# Side-chain replacements in a minibinder against bacterial 7-methyl-GTP pyrophosphatase

The target is a bacterial 7-methyl-GTP pyrophosphatase, or possibly one domain of it, with the sequence: MPQKQLILASTSKYRQELLSRLAYSYSAQAPLVDEEKEKDPSLAPQALAEKLADLKAASLKAADKVVIGGDQLVSFEGRIIGKAHTPERAIEQLMSMQGKTHDLITAICVYDGDKKIAYTDITRMHMKKMTRAQIERYVQLDNPIDCAGSYKIEKHGIMLFDKIESQDFTAIQGLPLIELGKILENANL

The starting design is a 65-residue minibinder with the sequence: GREEIFARLMVYVYNLGKRRGLNEKELKEAIEIYTEYMKYLGDKTYEELLEEATEFVKDYIRVNR

The site combines a charged patch of the target, including E35, E36, K39 and strand residue D71, with a stretch running from I80 to R89 and a loop bearing I145 and D146. The binder's second helix lies against target H85, T86, P87, R89 and I145, while its third reaches from target H85 and K83 to the charged patch. No binding was measured, and every structure and outcome here is a computed prediction. Each round makes one or more replacements in the current lead, the best design up to that point, and is judged against it.

1. K58R replaces a third-helix lysine that rests on target E36. With K58R, the binder is predicted to hold the target more tightly, and the variant becomes the current lead. R58 forms a salt bridge with target E35, while binder R65 gains contacts with target L48 and the D40 backbone. Binder Y37 and E52 both lose touch with target D146. The longer reach of arginine may help, although the gain could also arise from these other adjustments.

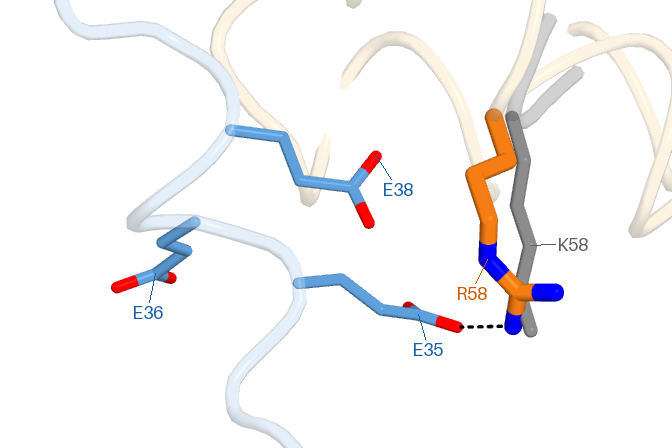
K58R beside target E35, E36 and E38, with the old side chain gray, the new one orange and target residues blue. Throughout, dashed lines are the polar contacts of just the one model drawn; the text follows the consensus of the predictions, so the two can differ.

2. R62E reverses the charge of a third-helix arginine that pairs with target D71, touches I80 and lies near K56. The predicted affinity shows a large decline from the current lead. The binder shifts, and E62 only grazes target R79 and I80. An acid cannot pair with D71, and new salt bridges from binder E52 and E55 to target K83 apparently fail to compensate.

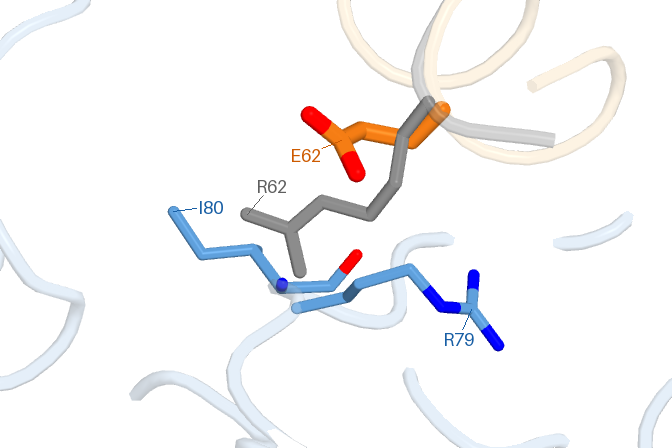
R62E near target R79 and I80, with the old binder laid onto the new pose.

3. E26Q/E55D alters glutamates in the second and third helices, neither in steady contact with the target. The variant's computed affinity rises above that of the current lead, and both replacements are carried forward. Q26 still has no partner, but D55 forms a salt bridge with target K83. The shorter acid plausibly places its charge better, though neither replacement is tested alone.

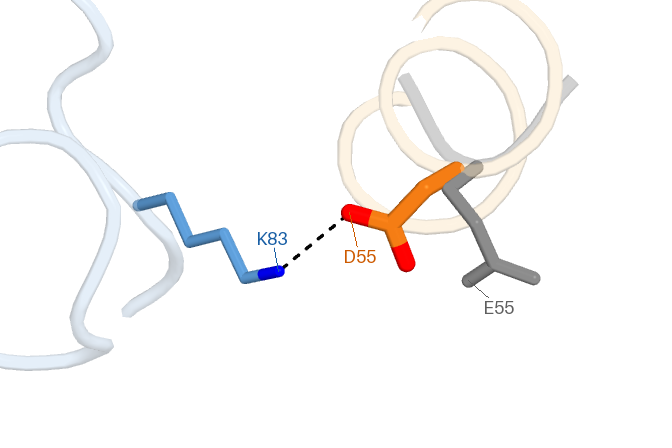
E55D beside target K83.

4. R65E changes the binder's last residue, which lies on target L48 and hydrogen-bonds to the backbone of D40, P41 and L43. With R65E, the modelled binder appears to bind far less tightly. The pose moves, leaving E65 in only glancing contact with target P41. A likely reason is that arginine can donate hydrogen bonds to backbone carbonyls, whereas glutamate cannot.

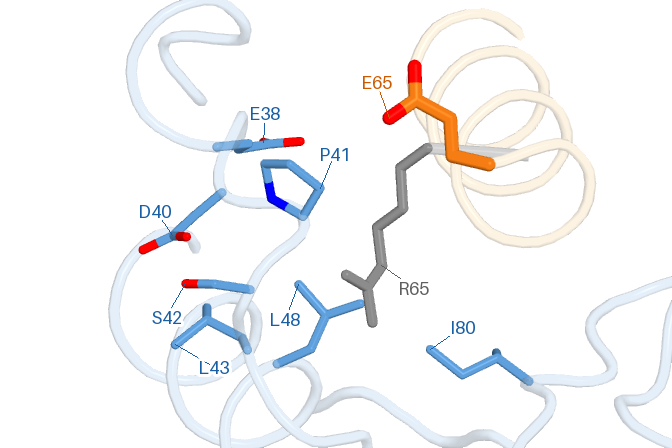
R65E among target residues including D40, P41, L43 and L48.

5. R58K restores lysine where the binder's arginine now lies against target E35 and near the like charge of K83. The predicted affinity shows no real departure from the current lead, which keeps R58. K58 returns to target E36, and binder R20 gains a salt bridge to the same residue. In this background, either basic side chain seems to suit the acidic patch.

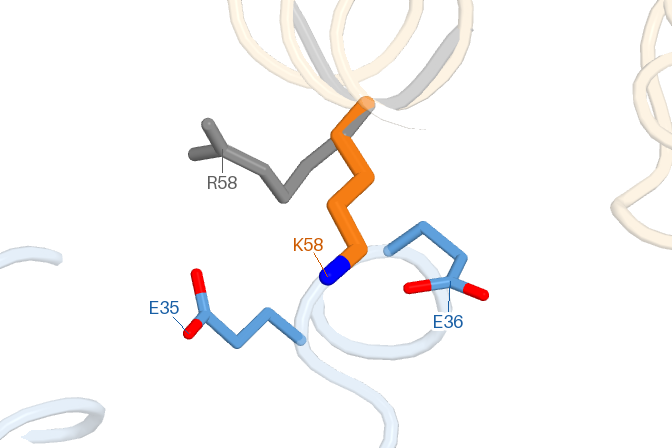
R58K beside target E35 and E36.

6. Y37F/F56L changes two aromatic residues, in the second and third helices, that press on target H85; Y37 also touches target I145. The variant's computed affinity sinks below that of the current lead. Both new side chains keep the same partners, so the contacts do not explain the decline. The missing hydroxyl at position 37, the missing ring at 56, or both could be responsible.

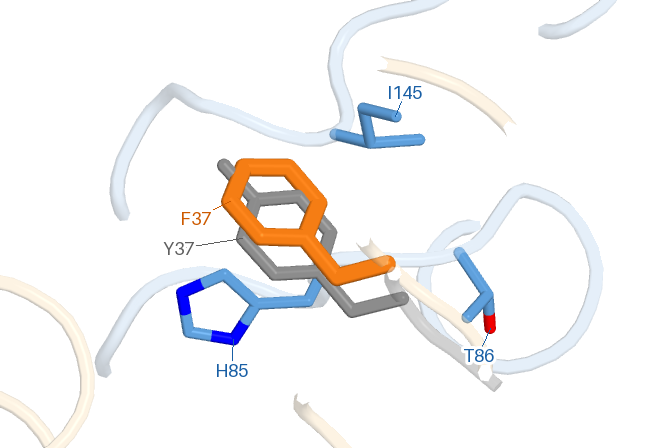
Y37F beside target H85, T86 and I145.

7. R62H puts histidine in place of the arginine that pairs with target D71. With R62H, the binder is expected to bind much less tightly. The pose shifts and H62 settles against target L48, without the salt bridge. Histidine is short and mostly uncharged at neutral pH, which probably makes it a poor partner for D71.

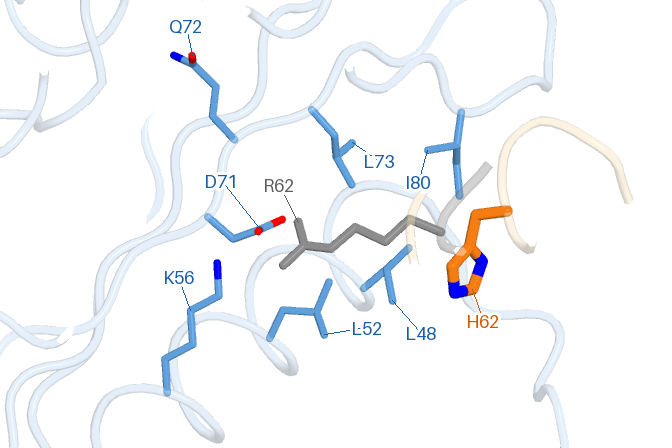
R62H among target residues including L48, D71 and I80.

8. I33Q/D55Q replaces a second-helix isoleucine lying against target R89 and the aspartate paired with target K83. The predicted affinity shows a steep decline from the current lead. The variant cannot be placed reliably on the target, so its contacts are unknown. Removing a hydrophobic side chain and a charge together may weaken both helices' hold, but the two effects cannot be separated.

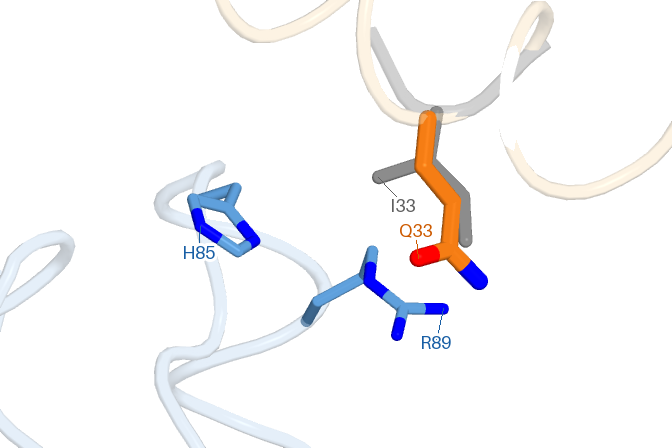
I33Q near target H85 and R89, with the variant laid onto the earlier design's pose.

9. E36Q/R62N changes the binder's own E36, a second-helix residue that brushes target T86, and the arginine paired with target D71. The variant's computed affinity falls far below that of the current lead. In a shifted pose, Q36 has no lasting contact and N62 scarcely reaches target I80. Rounds 2 and 7 point to the lost salt bridge as the likelier cause, although E36Q may contribute.

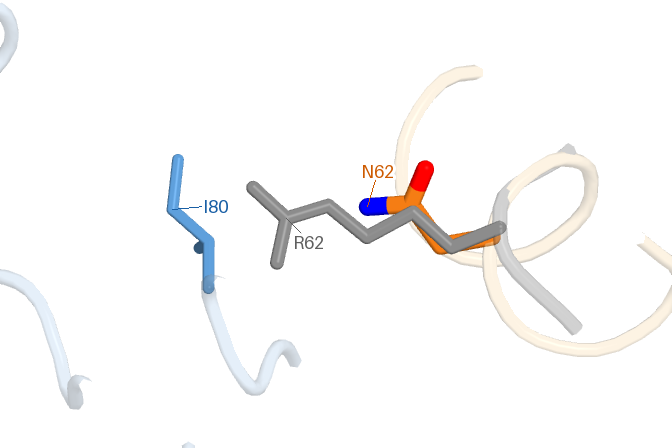
R62N near target I80, with the old binder laid onto the new pose.

10. R62K exchanges the same arginine, the partner of target D71, for lysine. With R62K, the binder is predicted to bind about as tightly, and the current lead keeps R62. K62 preserves the salt bridge and lies along target L73 and I80. Set beside glutamate, histidine and asparagine, this suggests that the position needs a positive charge on a long side chain.

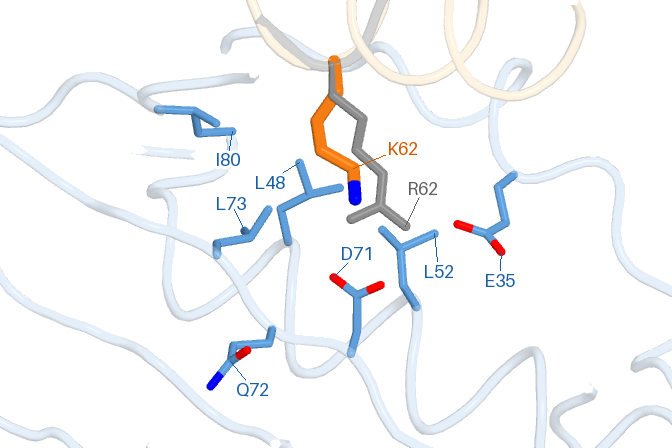
R62K among target residues including D71, L73 and I80.

11. R65Y replaces the terminal arginine that touches target L48 and bonds to the backbone of D40, P41 and L43. The predicted affinity shows a decline from the current lead. Y65 leans on target K39 but makes none of those hydrogen bonds. Its ring may recover some packing, which would explain a smaller loss than with glutamate.

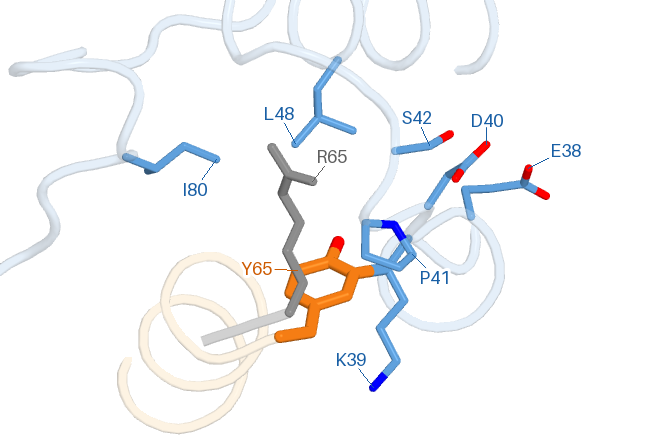
R65Y among target residues including K39, D40, P41 and L48.

12. D59I changes a third-helix aspartate that fits against target G82, K83 and H85 and hydrogen-bonds to the K83 backbone. The variant's computed affinity sinks far below that of the current lead. No dependable binding arrangement emerges. The isoleucine side chain cannot accept a hydrogen bond, and its branched shape may also fit poorly against this loop.

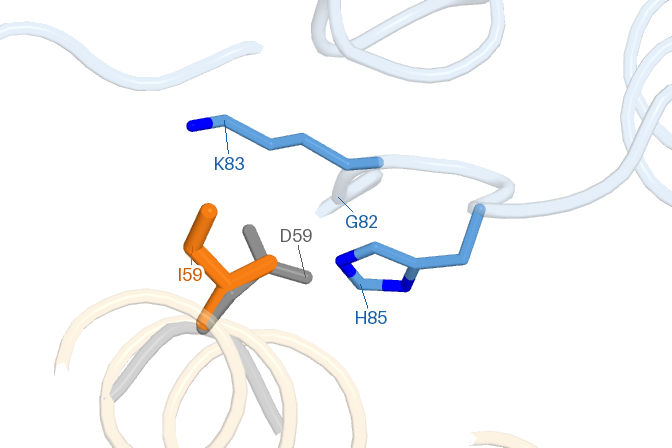
D59I near target G82, K83 and H85, with the variant laid onto the earlier design's pose.

13. G21Y/Y37H replaces a loop glycine that skims target K39 and the tyrosine resting on target H85 and I145. With this pair, the modelled binder appears to bind far less tightly. Y21 still only skims K39, while H37 stays on H85 and bonds to its backbone but loses I145. Either the lost hydrophobic contact or strain in a loop deprived of glycine could account for the result.

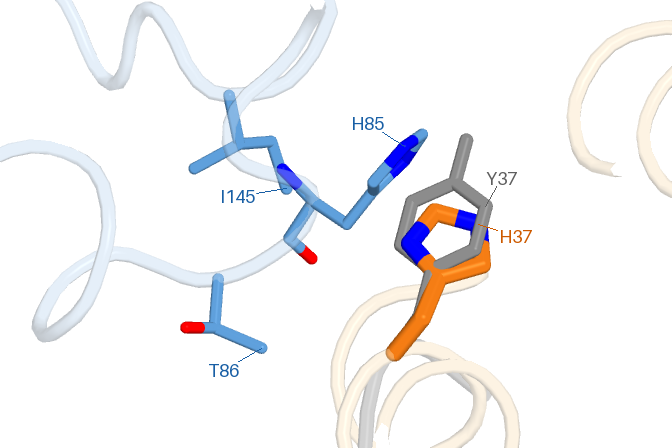
Y37H beside target H85, T86 and I145.

14. D59L/R65F replaces two residues that hydrogen-bond to the target backbone, the first at K83 and the second at D40, P41 and L43. The predicted affinity shows a large drop from the current lead. The binder's placement is too uncertain to assign contacts. Neither new side chain can make those bonds, which fits rounds 4, 11 and 12, though each one's share of the loss is unknown.

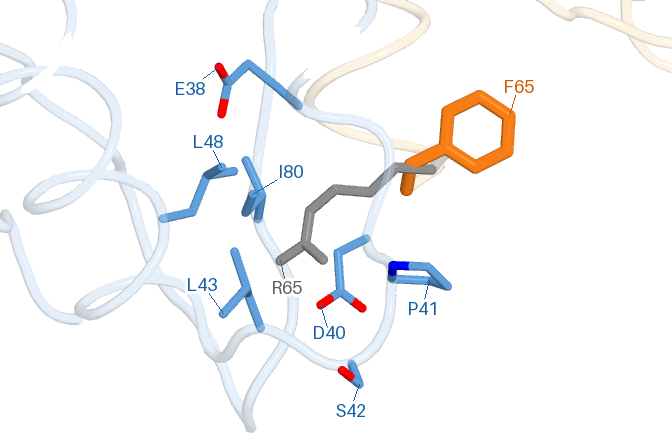
R65F near target D40, P41, L43 and L48, with the variant laid onto the earlier design's pose.

15. G21P changes the glycine between the binder's first two helices, which has only marginal contact with target K39. The variant's computed affinity falls far below that of the current lead. No reliable pose is found. Since glycine offers so little contact, the cause probably lies in the binder's own shape: the turn may need backbone angles that are closed to proline and perhaps awkward for tyrosine.

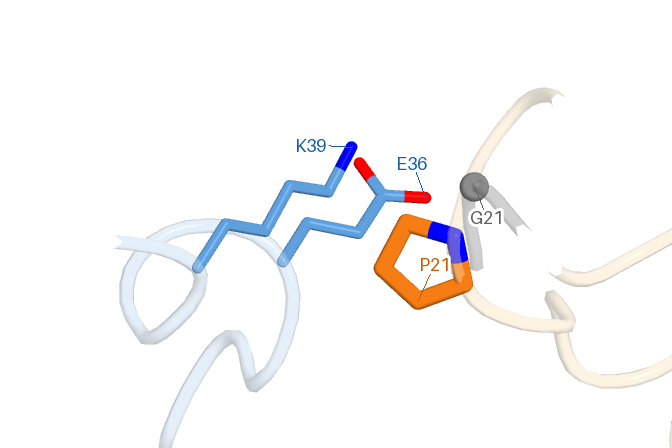
G21P near target E36 and K39, with the variant laid onto the earlier design's pose.

16. I33W enlarges the side chain that lies against target R89. With I33W, the binder is expected to bind less tightly. W33 keeps that contact, but binder Y37 loses its hold on target I145. The bulky ring may disturb the seating of the second helix.

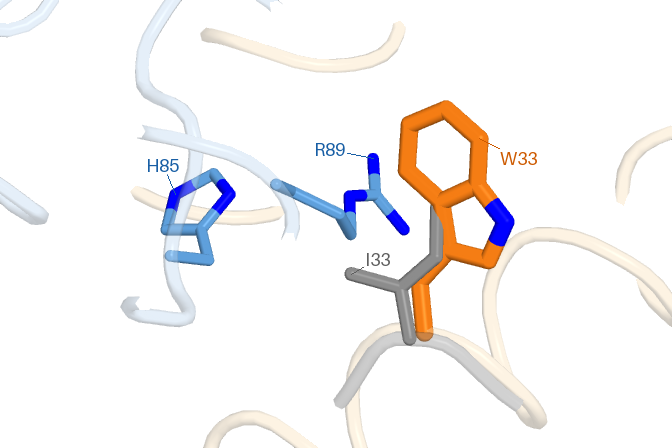
I33W beside target H85 and R89.

17. E52K reverses the charge of a third-helix glutamate with no steady target contact in the current lead. The predicted affinity shows an improvement, and the variant becomes the current lead. K52 forms a salt bridge with target D146, and binder Y37 regains its packing and hydrogen bond there. E52 lay near this acid in the starting design, so the replacement probably turns a potential repulsion into an attraction.

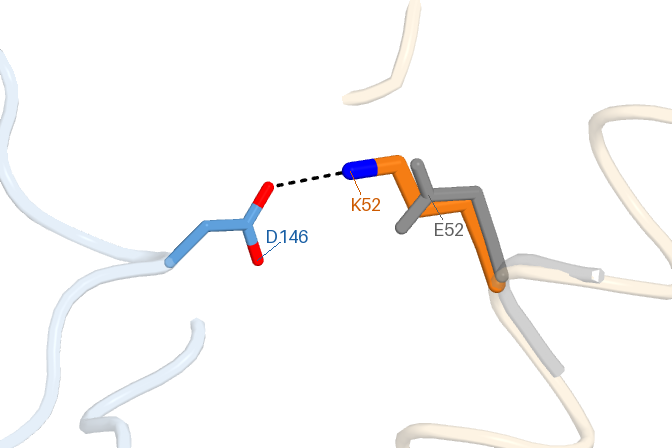
E52K beside target D146.

18. R58K is now made where the arginine only brushes target E35. The variant's computed affinity stays about level with that of the current lead, so R58 is retained. K58 rests on target E36, and binder R20 gains a backbone hydrogen bond with target K39. The salt bridge from binder D55 to target K83 disappears, suggesting that it is dispensable here or that the new contacts offset it.

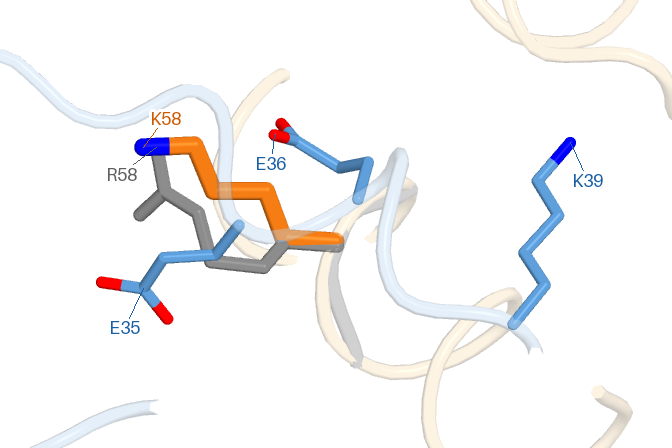
R58K beside target E35, E36 and K39.

The best design overall comes from round 17. It carries E26Q/E52K/E55D/K58R, has a confidently modelled interface and is predicted to bind far better than the start. Its sequence is: GREEIFARLMVYVYNLGKRRGLNEKQLKEAIEIYTEYMKYLGDKTYEELLEKATDFVRDYIRVNR

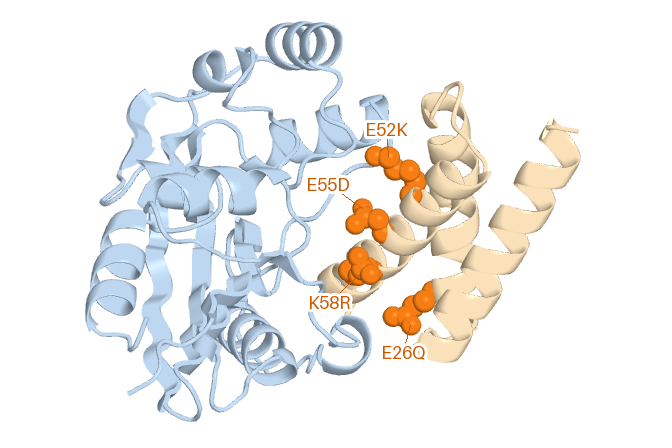
The whole final complex, with the target pale blue, the binder pale orange and side chains that differ from the start as orange spheres.

The predictions favor a binder whose third helix and terminus meet the target's charges and exposed backbone. Binder position 62 calls for arginine or lysine to reach target D71. Aspartate at 59 and arginine at 65 are preferred, probably for their hydrogen bonds to the target backbone at K83 and around D40. Lysine at 52 complements target D146. Aspartate at 55, facing target K83, is a less certain preference because it arrives together with Q26. At 58, arginine wins initially, but lysine serves about equally in later backgrounds.

Beside these polar contacts, the predictions favor keeping binder I33 against target R89, and binder Y37 and F56 around target H85, with Y37 also reaching target I145 and D146. Binder Y40 covers target T86, P87 and I145 but is never varied. They disfavor acidic or shorter neutral residues at binder position 62, hydrophobic residues at 59, acidic or aromatic residues at 65, tryptophan at 33, and proline in place of the loop glycine at 21.